# Fitting a Minibinder to Pyocin Activator Protein PrtN

A protein surface that mixes nonpolar side chains, charged groups and exposed backbone poses a chemical problem. A binder gains by shielding the nonpolar atoms from water, but each polar group it buries needs a partner to replace the water lost. The site studied here, on the pyocin activator protein PrtN from Pseudomonadota, presented such a mixture.

Target sequence: MNTLFLLLAQYEGQAVIPLDRICADYMRLTVEKFKRKCLLGEIDIPIVRLGADSQKAALGIHIRDLATYIDEQRAKAMNEQNKLMGRAA

Starting minibinder: SLAALYKKVTKTFPKYKKYIIALISSVLSGIFRSKADIKSFVSDAVSAIEKDKSDEAKKALKLVLALAKAVAENDNFTEKDAEKVLKSFFKSN

Structure prediction before any mutation:
Amino acid sequence: MNTLFLLLAQYEGQAVIPLDRICADYMRLTVEKFKRKCLLGEIDIPIVRLGADSQKAALGIHIRDLATYIDEQRAKAMNEQNKLMGRAA
Amino acid sequence: SLAALYKKVTKTFPKYKKYIIALISSVLSGIFRSKADIKSFVSDAVSAIEKDKSDEAKKALKLVLALAKAVAENDNFTEKDAEKVLKSFFKSN
């Protein structure tokens, strides 16, 4: 089973997940800190803007992009652990 | 309504509602890029449910497969199609 399958089950097929849910479920950041890190490129996930030119436009993350990010973080963590244990990367 | 039927799914399948609801909602919202993606989701859901031999799991599996068949047979699967499958399932069970 892959990350996208697990996320689709968790979010019951919701395509764009609100930032407050992402931060609560995965990031351990306030929404404002998470947005800032994404803007600065420290977290490489596109923020999706739903609604027209509103300053209060709903912001979220596409579920496929969340799955990709989780997989990339897992790959980085595995590489770091292998280096610490003297295993091949 | 689909919302009312989702409440019935939740009551009937507390462990497996997530797969049933995710399948319907993902198809209706257009998350899947192709029928191959739908088949992959269904295969993974079947694998997760099959491990449990309970009566709940057997019925949930039956419903997932009925939904997958309806989706495969209908290029324009709609909310109304989902409601028909759910209503038919609950009438028979």

Nothing was measured in the laboratory; all structures and effects on binding were predicted by computation. Each mutant was made from, and compared with, the best design up to that point, called the template.

In the starting model, helix 2 of the binder ran past target Phe5 and Ala9 toward a target loop bearing Glu12 and Gly13. The binder's following loop lay against target Leu8, Ala15 and Arg64, and its helix 3 led back from target Arg64 toward Phe5 and Met1.

## The binder loop and its flanking helices

The first mutant combined R33P, in the loop, with I49A, in helix 3, and its predicted affinity decreased relative to the template. Binder Arg33 had rested against target Arg64 despite their like charges, whereas binder Ile49 had no steady contact with the target. The mutant could not be placed reliably on PrtN. Proline may have constrained the loop, or alanine may have loosened the binder's own packing, but the pair could not be told apart.

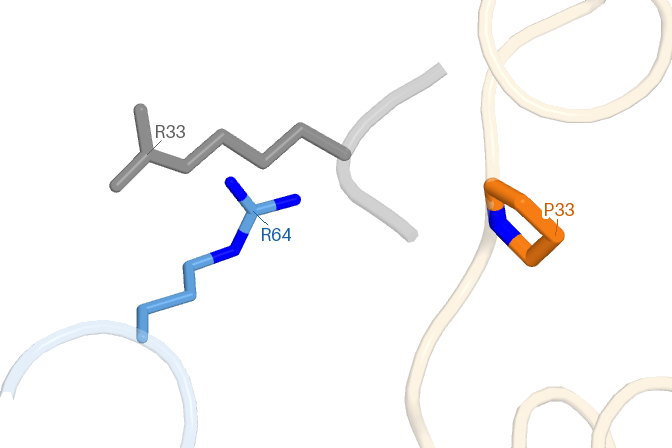
R33P is overlaid on the template's pose beside target Arg64, with the old side chain gray, the new one orange and target residues blue. The close-ups each come from a single predicted structure, whose polar contacts are dashed; a bond that most other predictions lack is treated as absent in the text.

The K18T variant's computed affinity for the target decreased. Lys18, on binder helix 2, had lain against target Ala9, and with threonine no dependable complex emerged. Lysine carries a hydrocarbon stretch beneath its charge, which the short, branched threonine probably could not replace.

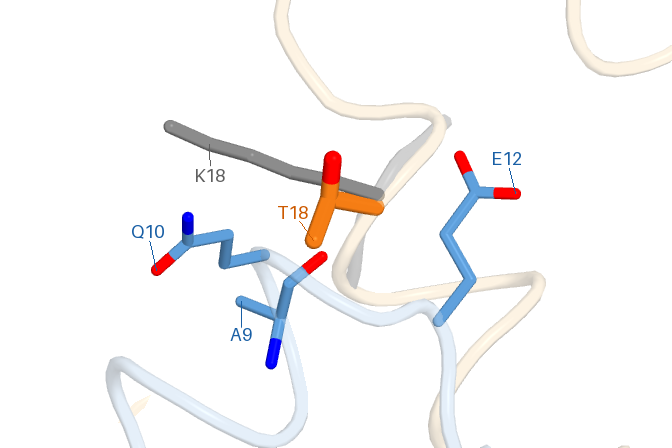
K18T is overlaid on the template's pose near target Ala9, Gln10 and Glu12.

Together, F41L and D44K in helix 3 were predicted to disfavor binding. Binder Phe41 had covered target Phe5 and Leu8, while binder Asp44 had touched target Met1 and Phe5. The mutant's position was uncertain, and because it both lost an aromatic ring and reversed a charge, neither change alone could be blamed.

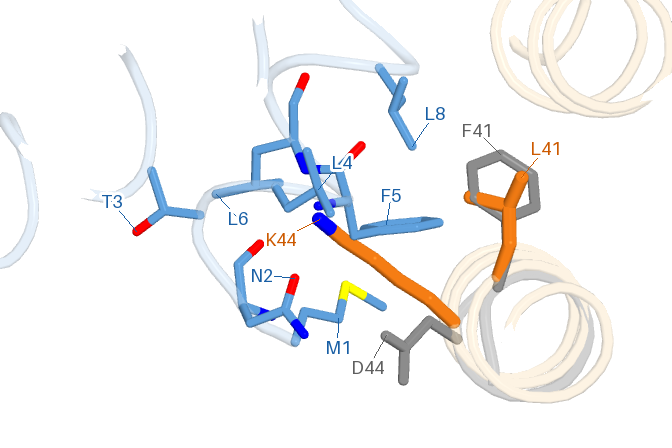
F41L and D44K are set on the template's pose among target residues including Met1, Phe5 and Leu8.

When F41L was paired with A48E, also in helix 3, modelled binding suffered. Binder Ala48 had only grazed target Met1, and the new contacts could not be established. The shared mutation suggested that leucine covered target Phe5 and Leu8 less well than a broad ring, although F41L was never examined alone.

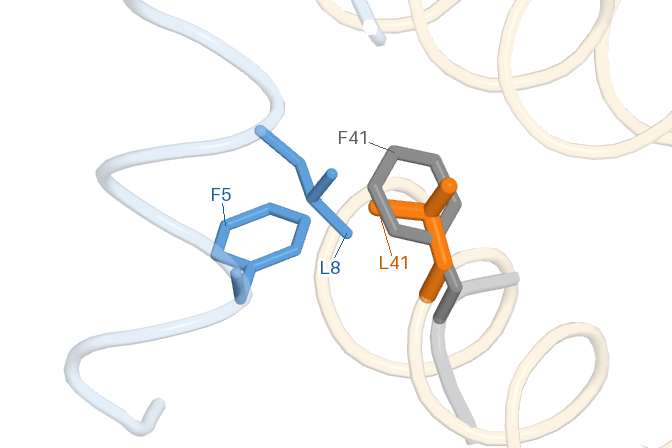
F41L is set on the template's pose beside target Phe5 and Leu8.

## Helix 2 along the target's first helix

Following Y19M, the binder's predicted affinity fell below the template's. Binder Tyr19 had packed against target Phe5 and Ala9, and the methionine mutant found no well-defined placement. Methionine is hydrophobic but flexible, and it may have been a poor substitute for a flat, rigid ring.

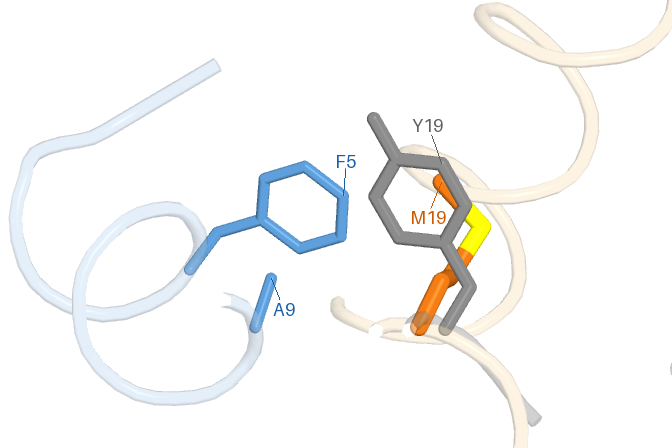
Y19M is superimposed on the template's pose with target Phe5 and Ala9.

The A22G mutant's expected affinity decreased. Binder Ala22 had sat against target Glu12, and without its methyl group the complex became uncertain. Glycine offers no side chain for packing and also tends to destabilize helices, so either effect could have contributed. The starting design remained the template.

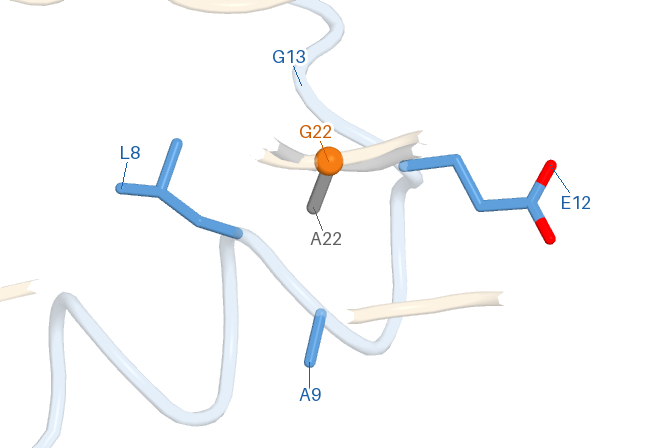
A22G is superimposed on the template's pose with target Leu8, Ala9, Glu12 and Gly13.

## Opposite the target's charged residues

D37E, in helix 3, strongly favored binding in the prediction. Binder Asp37 had formed a salt bridge with target Arg64, and Glu37 kept it. Elsewhere, binder Lys17 now packed against target Glu12, its salt-bridge partner. Glutamate's extra methylene group may have let the charges meet while the binder seated itself more comfortably, though the contacts alone did not explain so large a gain. This mutant became the template.

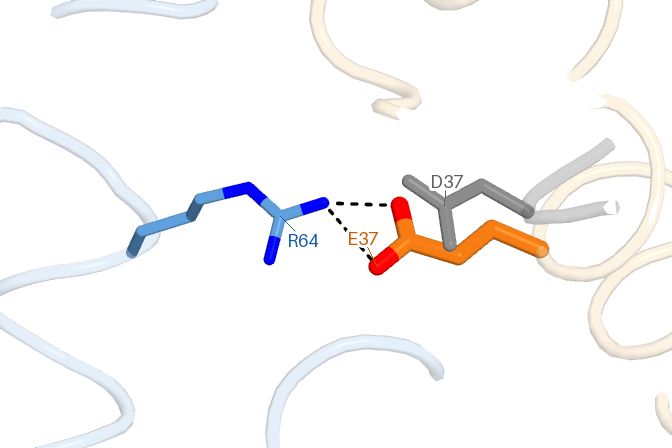
D37E is shown with target Arg64.

With A22H, predicted binding suffered severely. A bulky imidazole replaced the binder methyl group that had met target Glu12, and no reliable arrangement of the two proteins resulted. Taken with the glycine mutant, this suggested a snug space best filled by a small, helix-favoring residue.

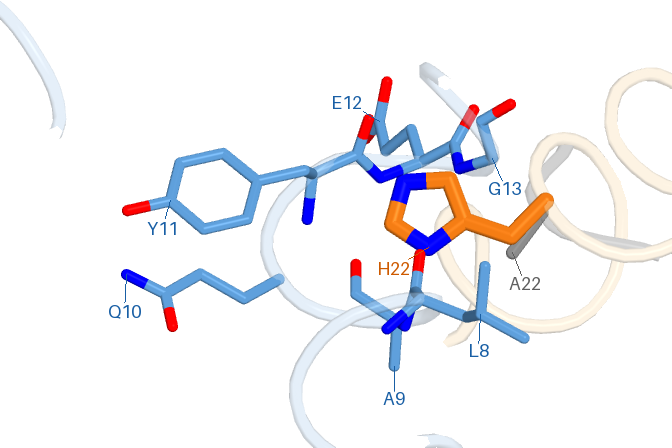
A22H is overlaid on the template's pose along target Leu8 through Gly13.

## Around target Leu8 and Arg64

After I31V in the loop and A45L in helix 3, computed affinity decreased sharply. In the template, binder Ile31 touched target Leu8, Gly13 and Ala15 and made a backbone hydrogen bond to target Arg64, while binder Ala45 lay against target Phe5. The mutant had no trustworthy bound structure. Valine could have left a gap, or leucine could have crowded target Phe5; this mutant alone did not distinguish the two.

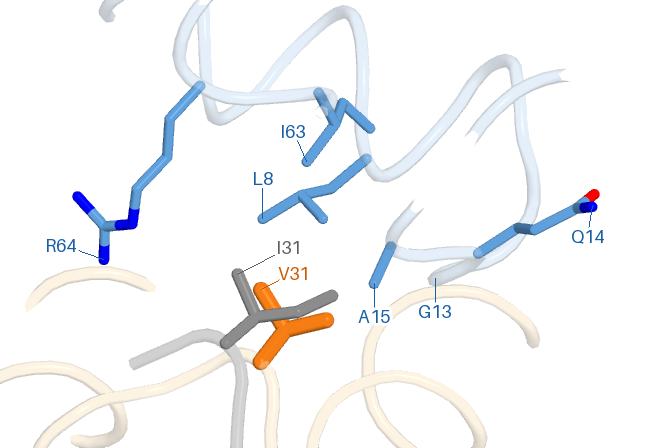
I31V is shown among target residues including Leu8, Gly13, Ala15 and Arg64.

The F32W variant's predicted affinity decreased. Phe32, in the binder loop, had packed against target Leu8, and tryptophan did likewise, so the contacts gave no clear reason. The larger indole may have been harder to accommodate.

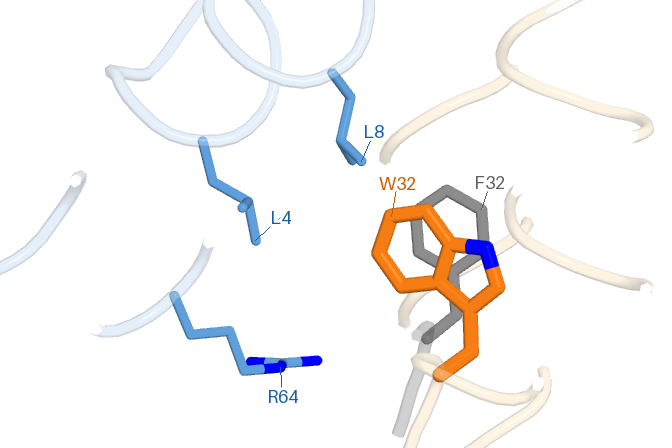
F32W is shown with target Leu4, Leu8 and Arg64.

I31V by itself had an essentially neutral influence on modelled binding. Binder Val31 kept the contacts with target Leu8 and Ala15 and the backbone hydrogen bond to target Arg64, while losing target Gly13 and gaining target Ile63. Either branched hydrophobic residue apparently served, which implicated A45L, alone or in combination, in the earlier double mutant's loss. The template retained Ile31.

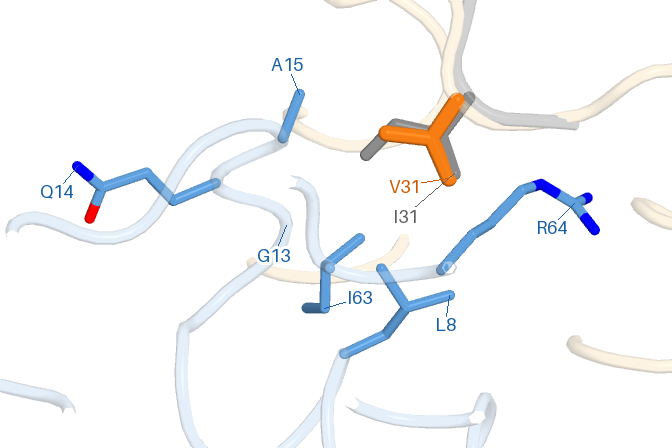
I31V is shown with target Leu8, Gly13, Gln14, Ala15, Ile63 and Arg64.

In the case of E37M, expected binding suffered greatly. Binder Glu37 had paired with target Arg64, and the methionine mutant could not be positioned with confidence. Methionine has comparable reach but no charge, so length alone was unlikely to explain glutamate's advantage over aspartate. The position seemed to need a carboxylate held at a suitable distance.

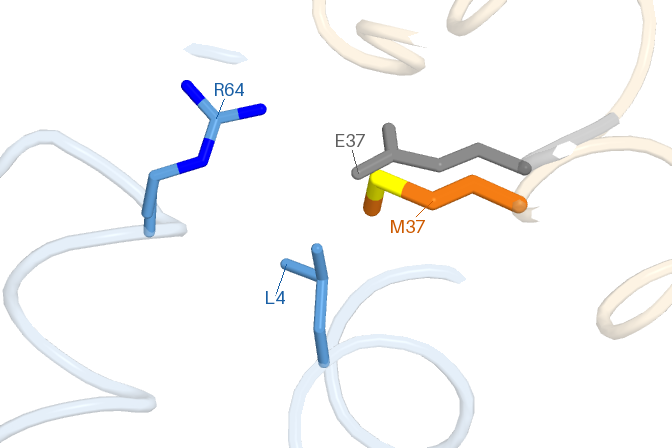
E37M is shown with target Leu4 and Arg64.

## The helical faces near target Phe5 and Glu12

With A22T in helix 2 and F41M in helix 3, predicted affinity dropped far below the template's. Binder Ala22 had adjoined target Glu12, and binder Phe41 had spanned target Phe5 and Leu8; where their replacements lay was unresolved. Threonine added branching at a seemingly tight spot, and methionine removed a ring. Both explanations agreed with earlier mutants, but their shares were unknown.

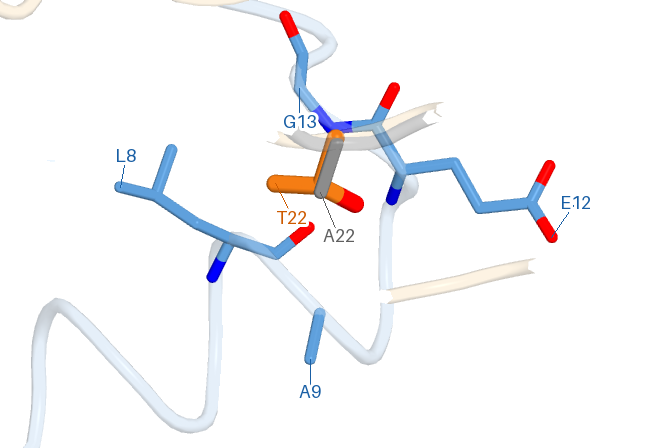
A22T is set on the template's pose near target Leu8, Ala9, Glu12 and Gly13.

The variant carrying D44K and A45I, both in helix 3, had decreased computed affinity. Binder Lys44 still met target Phe5 but lacked aspartate's contact with target Met1. Binder Ile45, although larger than alanine, only brushed target Phe5. As may have happened with leucine, extra bulk at position 45 could have hindered close approach, but the accompanying charge reversal prevented a firm conclusion.

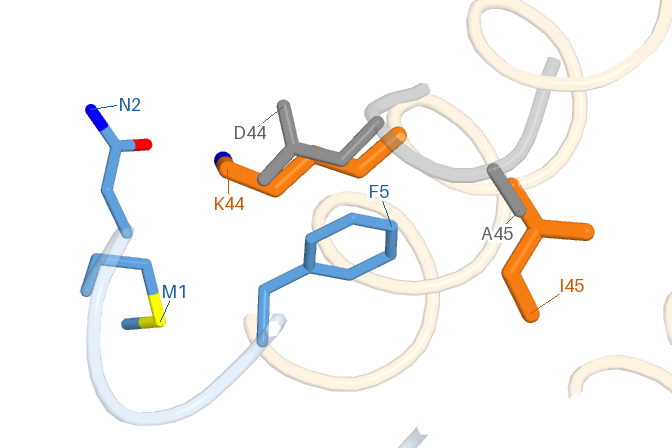
D44K and A45I are shown with target Met1, Asn2 and Phe5.

## The target loop and the edges of the site

S29N, in helix 2, was predicted to favor binding. Binder Ser29 had scarcely reached target Gly13, whereas Asn29 formed a hydrogen bond to its backbone. Glycine in a loop leaves its peptide groups accessible, and asparagine's longer side chain probably spanned a distance that serine could not. The mutation joined D37E in the template.

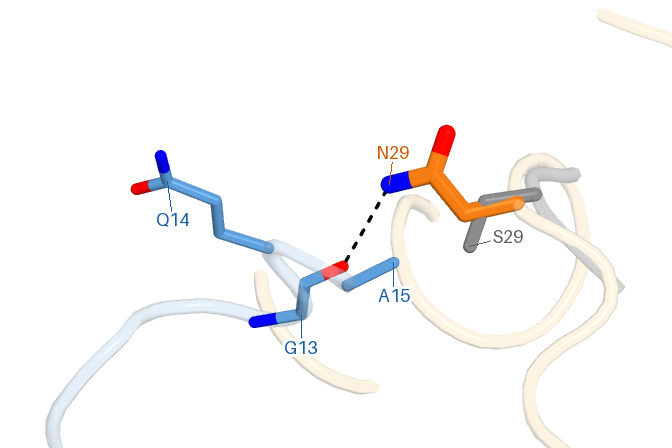
S29N is shown with target Gly13, Gln14 and Ala15.

On introducing S25N in helix 2 and A48I in helix 3, modelled binding improved. Binder Asn25 preserved serine's packing against target Gly13 and added a hydrogen bond to the backbone of target Glu12. Binder Ile48 packed against target Met1 and Phe5, where alanine had merely skimmed Met1. Either the polar bond or the added hydrophobic cover could have produced the gain, and both mutations passed into the template.

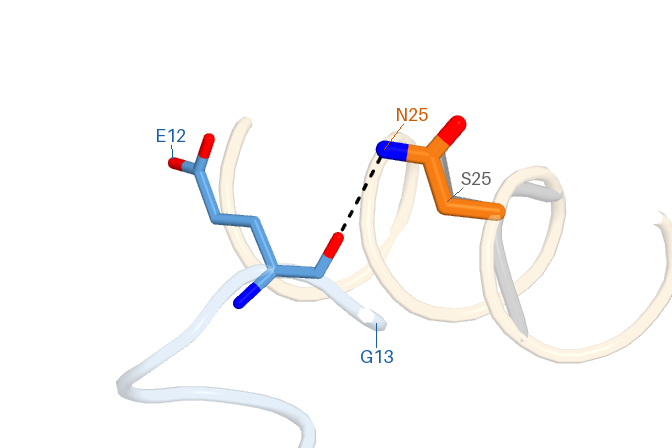
S25N is shown with target Glu12 and Gly13.

Following R33A in the loop, predicted affinity stayed near the template's. Binder Arg33 had leaned on target Arg64, which Ala33 hardly touched. Relief of charge repulsion may have offset the lost packing. Since arginine appeared dispensable here, the first mutant's loss more plausibly arose from proline itself or from I49A, although that mutant had a different template. R33A was not carried forward.

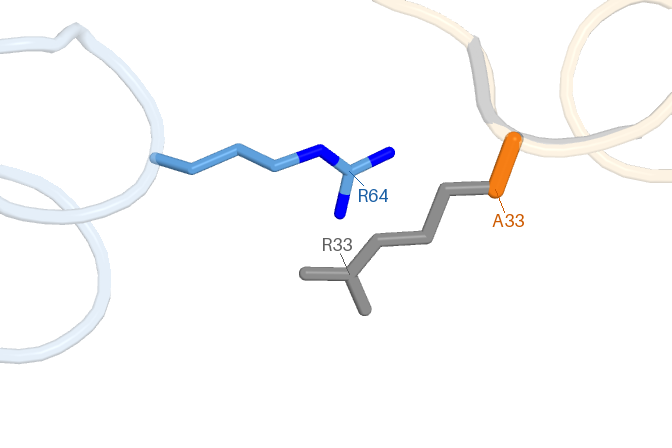
R33A is shown with target Arg64.

## The whole interface

The best design carried S25N, S29N, D37E and A48I. Its complex was modelled with confidence, and it was predicted to bind far better than the starting design.

Final sequence: SLAALYKKVTKTFPKYKKYIIALINSVLNGIFRSKAEIKSFVSDAVSIIEKDKSDEAKKALKLVLALAKAVAENDNFTEKDAEKVLKSFFKSN

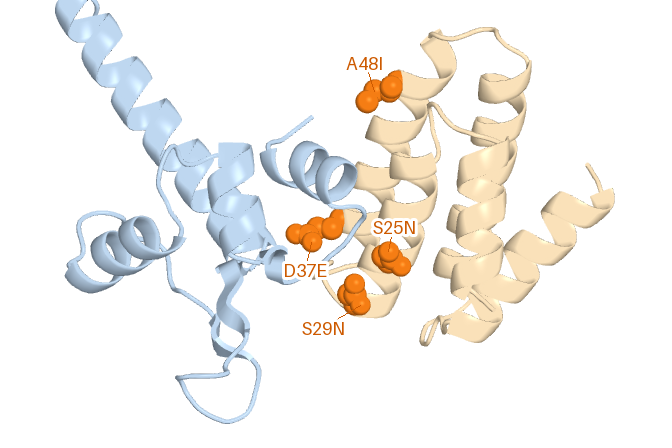
The whole final complex is shown with PrtN pale blue, the binder pale orange and the side chains that differ from the start as orange spheres.

The predictions favored a binder that answered each part of PrtN with matching chemistry. Opposite target Arg64, they preferred glutamate at binder position 37 by a wide margin over the shorter aspartate or uncharged methionine. Along the target loop, they favored an amide able to reach the backbone, as in binder Asn29. Binder Asn25 made a similar bond, but its benefit was seen only together with the hydrophobic Ile48 over target Met1 and Phe5. Binder Lys17 paired with target Glu12, though it was never varied.

Across target Phe5, Leu8 and Ala9, the models favored keeping binder Tyr19, Phe32 and the long Lys18, and probably Phe41, which was changed only in double mutants. Binder position 31 accepted isoleucine or valine, and position 33 arginine or alanine. The changes to avoid, by these predictions, were removing the charge at binder position 37, trading interface rings for aliphatic chains, enlarging Phe32 to tryptophan, replacing Ala22 with a smaller or bulkier residue and, less certainly, adding bulk at Ala45.